Mutating a nanobody against an ArsR-type helix-turn-helix protein

The starting design was a 120-residue nanobody seated against a largely helical face of an HTH arsR-type domain-containing protein from Alphaproteobacteria. All structures and binding outcomes here are predictions from a modeled interface, with nothing measured.

Target sequence: MDNITAIAALAALAQSTRLETFRLLVRHEPDGVPAGELARLLDVPQNTMSAHLATLSRAGLVTSERQSRSIIYRADLTACET

Starting nanobody: EVQLVESGGGLVQPGGSLRLSCAASGFPLSIIFAAWFRQAPGKEREFVAESFGDEPAEYGASVVGRFTMSRDDSKNTVYLQMNSLRAEDTAVYYCAALLAFYSRGYGGYWGQGTLVTVSS

In silico complex, binder last:
């Protein structure tokens, strides 16, 4: 298990917008939420939302998938293998 | 070995109550985030409740006001108190959690589920 990964996950959730993004994504399982919709729901600029999603993704807390012309984000509750 | 083990499911009449438990074990650990989901036969998995740290828990619209999630970090256990149960609450209930370990790693885990049946 990578020690940096645990610290990164805690740091990623230690900011209010990122925490609320993660919680919102958990609440929308299994469908996920498009990146633009996340920016709208949380009332943040798209560039800011994209940076937060990148941070969450680097920490292994979210995944994304292209569906047609949208990028859909989901919470990743399987961040490491047992 | 790391495990999440749910318990407390069973058969209950409409209007009844059950308390589900989800215990995390394995290495010295703490719970970063925990959630309950449920899946009824032939349906998609549905969000029930989630908890992060000292923040208030959040609930799915179908259970808000009836279910209460709580945590006991000294036992690495989360609970789901289910009151005023209805037939539509019949499902397998799953616990999911992000766990941090003494070695400063972390991981996401799911329990095997516990069956709740609400029937006359």
């Amino acid at each position: 298990m990578d020690n940096i990964t645990a610290i990164a996950a805690l740091a990623a959730l230690a900011q209010s917008t990122r925490l609320e993004t993660f919680r919102l994504l958990v609440r929308h399982e299994p469908d996920g939420v498009p990146a633009g919709e996340l920016a709208r729901l949380l009332d943040v600029p798209q560039n800011t939302m994209s940076a937060h999603l990148a941070t969450l993704s680097r920490a292994g807390l979210v995944t994304s998938e292209r569906q047609s012309r949208s990028i859909i984000y989901r919470a990743d509750l399987t961040a490491c293998e047992t | 070995e790391v495990q999440l083990v749910e318990s407390g499911g069973g058969l209950v009449q409409p209007g009844g109550s059950l308390r589900l438990s989800c215990a995390a074990s394995g290495f010295p650990l703490s719970i970063i985030f925990a959630a309950w989901f449920r899946q009824a036969p032939g349906k998609e998995r549905e969000f029930v409740a989630e908890s992060f740290g000292d923040e208030p828990a959040e609930y799915g619209a179908s259970v808000v006001g009836r279910f209460t999630m709580s945590r006991d970090d000294s036992k690495n256990t989360v609970y789901l108190q289910m009151n005023s149960l209805r037939a539509e609450d019949t499902a397998v209930y799953y616990c999911a959690a992000l766990l941090a370990f003494y070695s400063r790693g972390y991981g996401g885990y799911w329990g095997q589920g516990t069956l709740v049946t609400v029937s006359s």

Residues are numbered sequentially along each chain, without an antibody numbering scheme. The binder used its three CDR loops and part of its framework. Its F33, F37, L98 and W110 gathered around a hydrophobic patch formed by target F22, V26 and L77. On one side, CDR2 faced target R23 and R27, and on the other, Y106 of CDR3 lay against the start of the target chain. Each candidate was made from the best design so far, called the parent sequence.

The first candidate carried E50→Y/P56→E in CDR2. E50 had formed salt bridges with target R23 and R27, and the backbone of P56 had hydrogen-bonded to that same R23. Due to these mutations, the predicted interaction was severely undermined. The binder had no reliable placement, so there were no new contacts to read. A bulky ring may have fitted poorly beside the arginines, or losing proline may have loosened the loop.

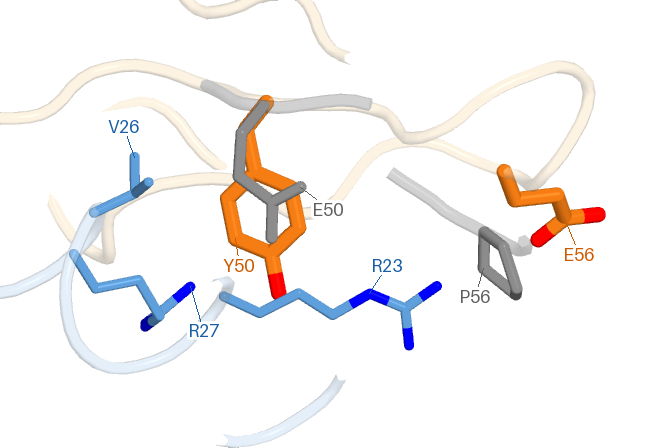
E50→Y/P56→E near target R23, V26 and R27, with old side chains in gray, new ones in orange and target residues in blue. Each close-up shows one of several predicted models, with close polar atoms joined by dashes; the text counts only contacts that most of the models share.

Next came F33→L in CDR1, where the phenylalanine had rested on target F22, V26 and L77. With this mutation, the binder was predicted to hold the target less tightly. Its position became uncertain. Leucine is also hydrophobic, so the loss suggested that the patch favored the reach or flat face of the ring.

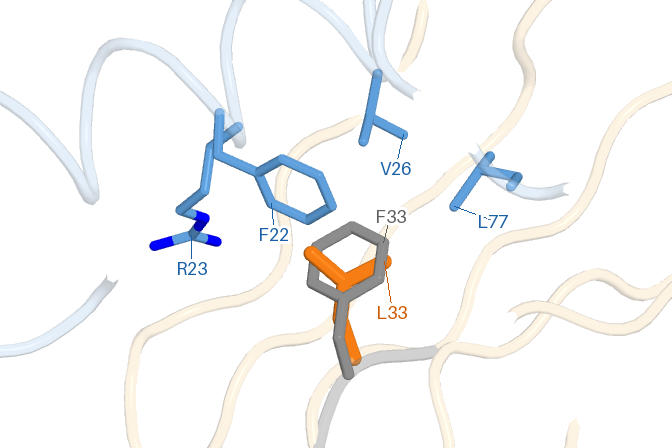
F33→L with target F22, R23, V26 and L77.

E50→M replaced the glutamate that bridged target R23 and R27 with a flexible, uncharged side chain. This mutation favored predicted binding, and the candidate became the parent sequence. M50 lay against target R23 and V26. Binder P56 lost its hydrogen bond, but binder E55 now paired with target R23, and binder E58 with both arginines. Methionine probably added nonpolar contact while neighboring glutamates took over the charge pairing.

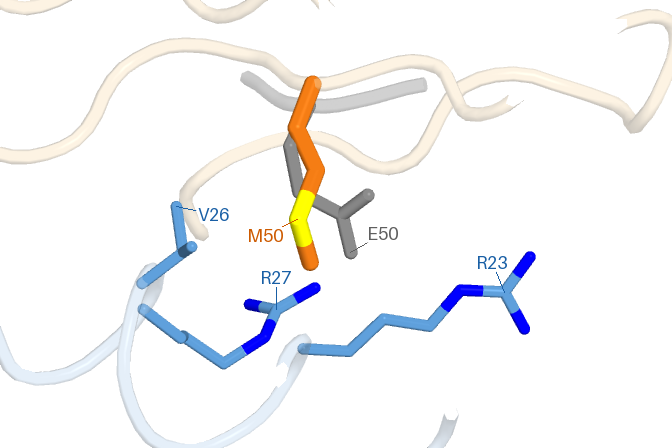
E50→M with target R23, V26 and R27.

F52→Y/R104→P altered two loops. F52 in CDR2 had touched target L13 and L19, while R104 in CDR3 had no lasting partner. Due to the pair, the modeled interaction was greatly weakened, and no dependable binding arrangement emerged. A hydroxyl is costly to bury among leucines, and proline restricts a backbone, so either mutation could have been responsible.

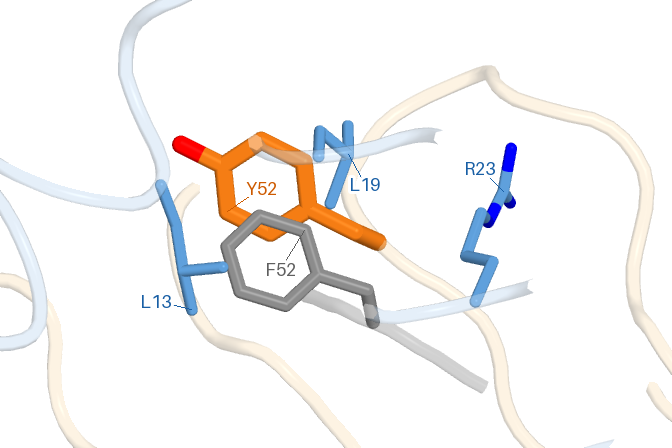
F52→Y with target L13, L19 and R23.

G105→F put a large ring on a CDR3 glycine that had only grazed target T5 and A6. With it, the binder was expected to bind far less tightly. The complex could not be modeled with confidence. There may have been too little room for the ring, which would have disturbed the loop carrying binder Y106.

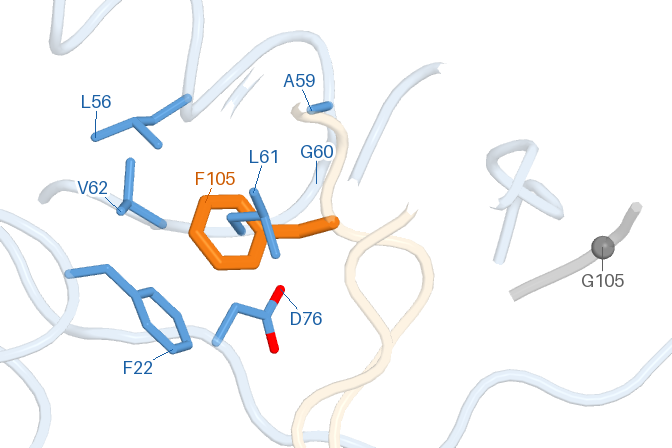
G105→F laid onto the parent sequence's pose, with target F22, L56, A59, G60, L61, V62 and D76.

F33→V exchanged the ring lying on target F22, V26 and L77 for a short, branched side chain. This mutation strongly disfavored computed binding and left the binder without a settled position. As with leucine, the likely problem was that a smaller side chain could not span the patch.

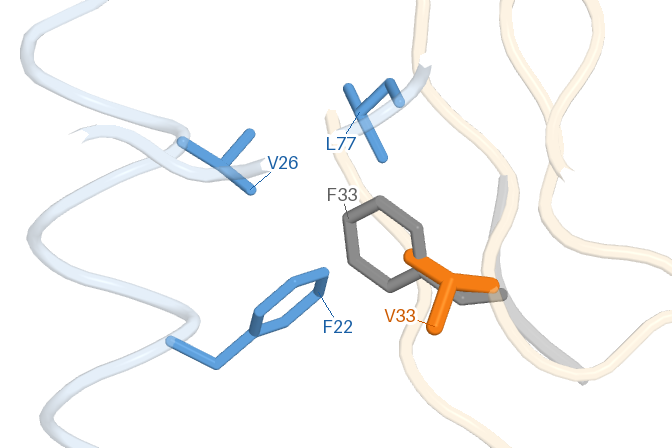
F33→V laid onto the parent sequence's pose, with target F22, V26 and L77.

M50→E/L98→W restored the original glutamate and enlarged a CDR3 residue. M50 had contacted target R23 and V26, and L98 had contacted target F22 and L77. Due to these mutations, the predicted interaction was badly undermined. E50 formed a salt bridge with target R23, and W98 kept target F22 but traded L77 for L61. Binder P56 regained its hydrogen bond, while those from binder Y59 to target R27 and binder Y106 to target G60 disappeared. The reversion probably surrendered the earlier gain, and tryptophan may also have crowded its neighbors.

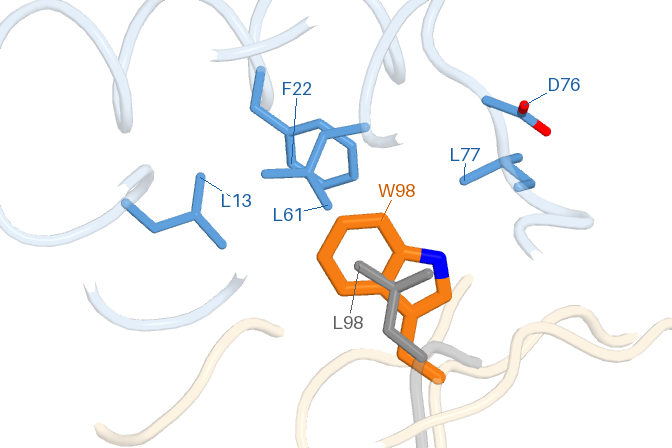
L98→W with target L13, F22, L61, D76 and L77.

G53→L added a side chain at a CDR2 position with no consistent target contact. With this mutation, the binder was predicted to bind more tightly, and it became the parent sequence, now carrying M50 and L53. The leucine reached target L10, plausibly extending the hydrophobic interface. The gain came even though binder E58 now sat near the like-charged target E20 and binder Y109 lost touch with target A79.

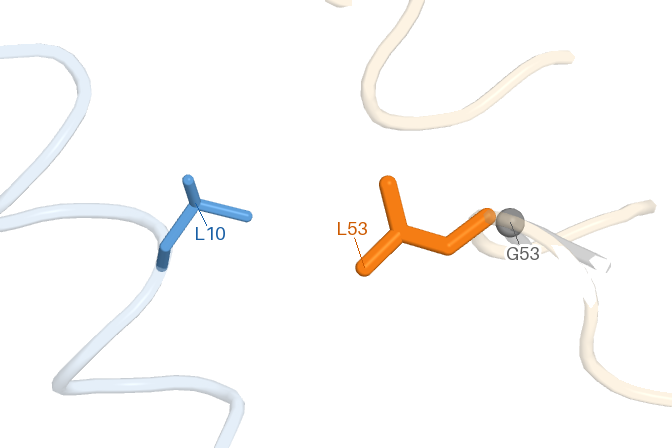
G53→L with target L10.

Next door, D54→H changed another residue that lacked a regular partner on the target. The mutation had an essentially neutral influence on predicted binding and was not kept. Histidine found no partner either, which probably explained the indifference.

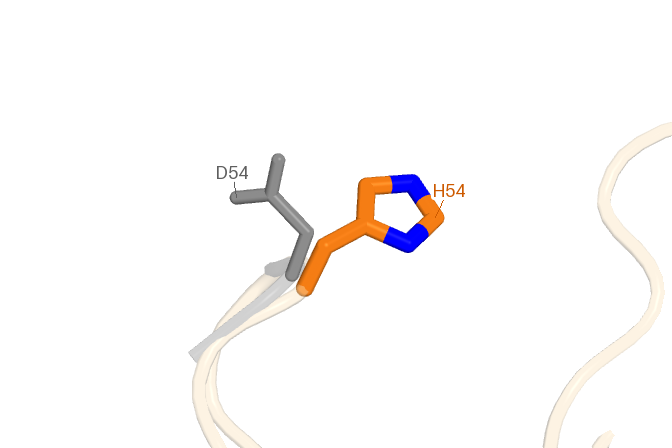
D54→H, with no target residue near enough to be drawn.

L98→I moved the branch point of the side chain that met target F22 and L77. Due to this mutation, the computed interaction was weakened. Isoleucine touched the same residues, so the contacts did not explain the loss, although branching nearer the backbone may have made the fit less snug.

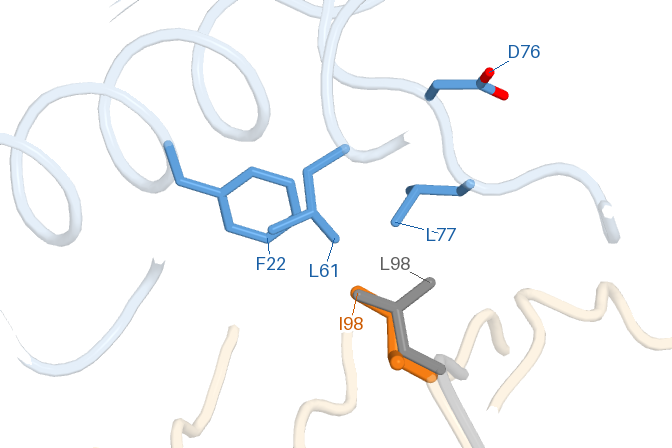
L98→I with target F22, L61, D76 and L77.

E58→L removed a CDR2 charge that paired with target R23 and R27 but also lay near target E20. With leucine there, the binder was expected to bind less tightly. L58 leaned on target R23 without the salt bridges, and binder Y106 lost contact with target I4. Attraction to the arginines had apparently outweighed any repulsion from the nearby glutamate.

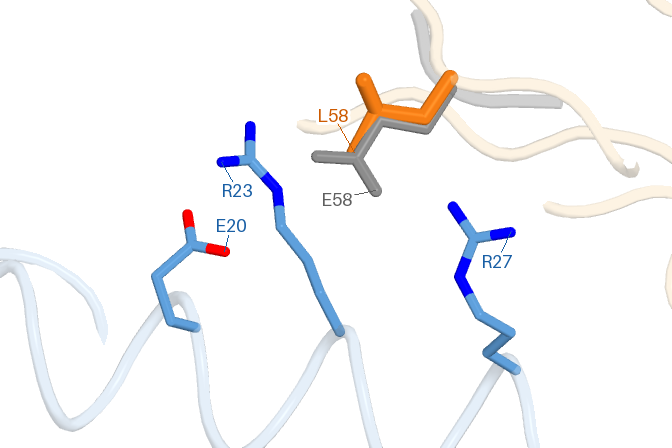
E58→L with target E20, R23 and R27.

A35→W/G108→L enlarged two small residues. A35 had brushed target V26, and G108 had shared a backbone hydrogen bond with target A79. Together, the mutations heavily disfavored predicted binding, and the binder could not be placed reliably. Tryptophan may have been too big for its space, or leucine may have distorted CDR3, but neither was tried alone.

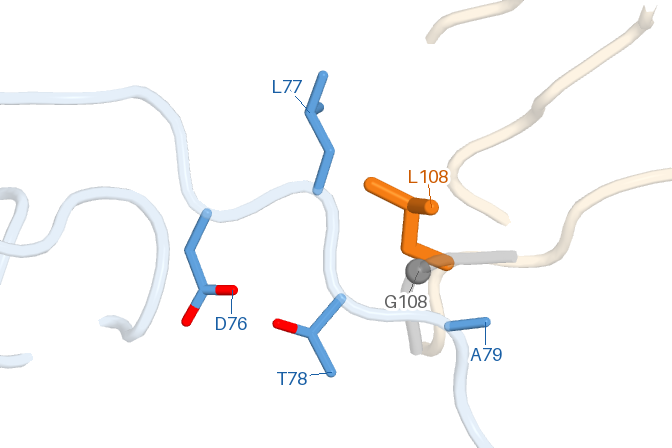
G108→L with target D76, L77, T78 and A79.

Y59→W changed a CDR2 residue whose backbone hydrogen-bonded to target R27. Due to the swap, the modeled interaction was undermined. W59 kept that bond, and the contacts offered no explanation for the decline.

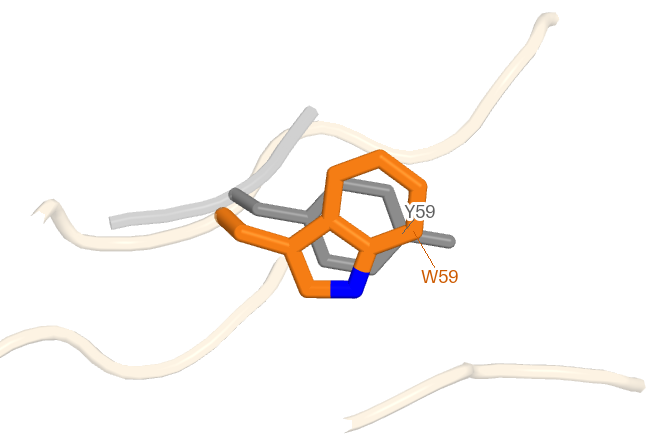
Y59→W, with no target residue drawn.

L98→M/Y106→R changed two CDR3 residues. L98 had sat against target F22 and L77. Y106 had nestled among target I4, T5, A6, A9 and L61 while hydrogen-bonding to the target backbone at A59 and G60. With both replaced, the binder was predicted to bind much less tightly, and its orientation was unresolved. Arginine seemed unlikely to reproduce tyrosine's combination of ring and hydroxyl, though methionine may have contributed to the loss.

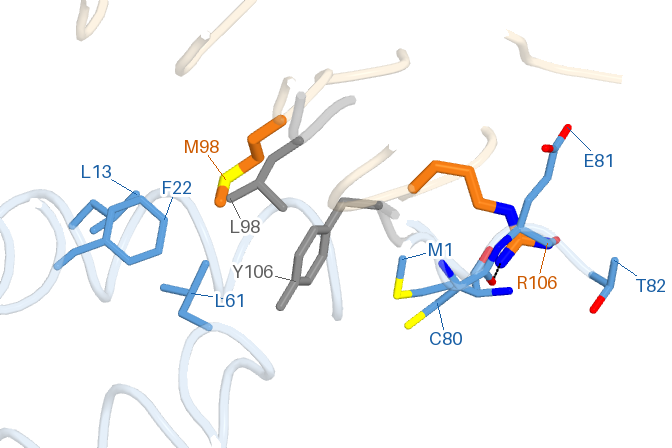
L98→M/Y106→R with target M1, L13, F22, L61, C80, E81 and T82.

R104→G/G105→S shifted a glycine one place along CDR3. Both old residues had lightly touched target T5 and A6, and G105 had also skimmed target I4. These mutations favored computed binding and joined M50 and L53 in the parent sequence. G104 made a backbone-to-backbone hydrogen bond with target A6, while S105 kept the same faint contacts. Glycine's flexibility may have let the loop form that bond, but the gain could only be assigned to the pair.

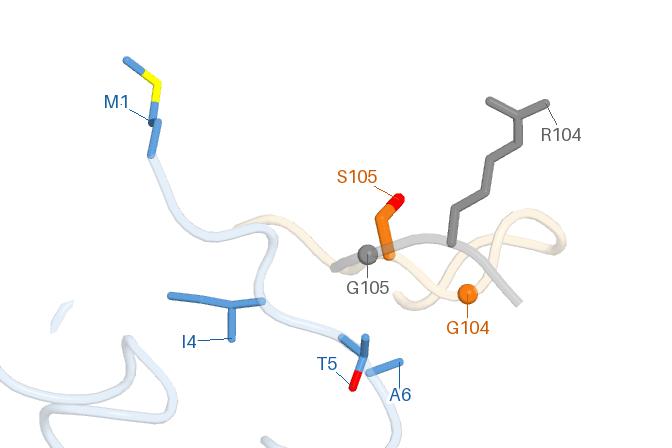
R104→G/G105→S with target M1, I4, T5 and A6.

F33→V/F52→L replaced two rings, the first on target F22, V26 and L77 and the second on target L13 and L19. Due to these mutations, the predicted interaction was weakened. V33 reached only target F22, and L52 shifted to target L19, F22 and R23. Nearby contacts rearranged, with binder L53 picking up target L13 and binder L98 losing target F22. The new contacts apparently did not make up for the coverage the rings had provided.

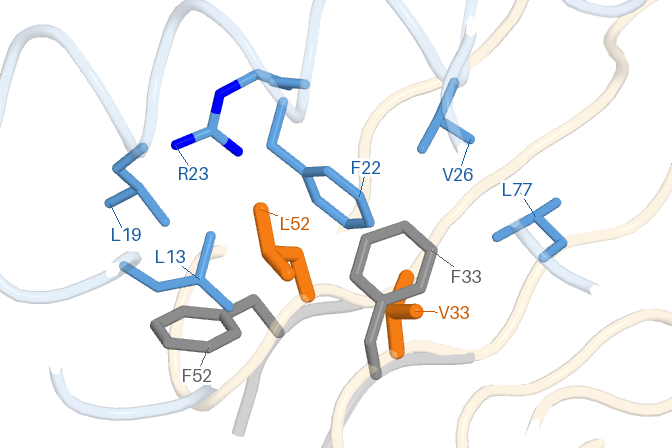
F33→V/F52→L with target L13, L19, F22, R23, V26 and L77.

The best design overall carried E50→M/G53→L/R104→G/G105→S. It was predicted to bind far better than the starting nanobody, and its interface was modeled with confidence.

Final nanobody: EVQLVESGGGLVQPGGSLRLSCAASGFPLSIIFAAWFRQAPGKEREFVAMSFLDEPAEYGASVVGRFTMSRDDSKNTVYLQMNSLRAEDTAVYYCAALLAFYSGSYGGYWGQGTLVTVSS

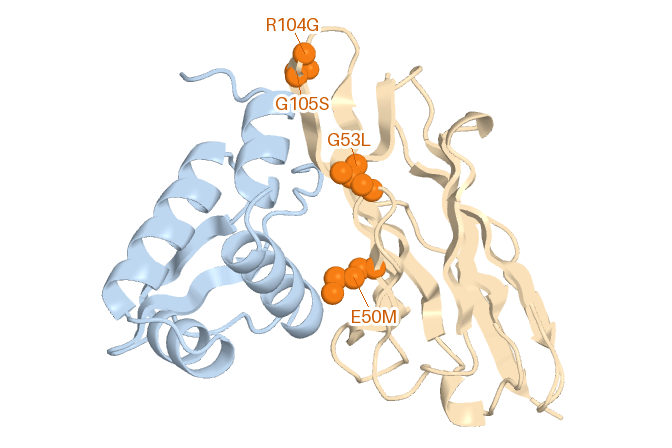
The final complex, with the target in pale blue, the binder in pale orange and the side chains that differ from the start as orange spheres.

The predictions favored a binder with a closely fitted hydrophobic center over target F22, V26 and L77. That meant phenylalanine at binder position 33 and leucine at 98, surrounded by framework F37, F47 and W110, which were never varied. In CDR2, they favored a flexible nonpolar methionine at 50, a leucine at 53 to reach target L10, and a negative charge at 58 to meet target R23 and R27. Binder F52 covered target L13 and L19, and binder Y106 supplied both ring contacts and hydrogen bonds, though each was replaced only alongside another mutation. Just before that tyrosine, the small pair G104 and S105 was preferred.

The single changes to avoid, by the same predictions, were shrinking binder F33, putting isoleucine at 98, trading the charge at 58 for leucine, and placing tryptophan at 59 or a large ring at 105. Adding bulk at 35 and 108 together also fared poorly. Extra hydrophobic surface seemed to help where it had room to meet the target and the target's arginines still had acidic partners.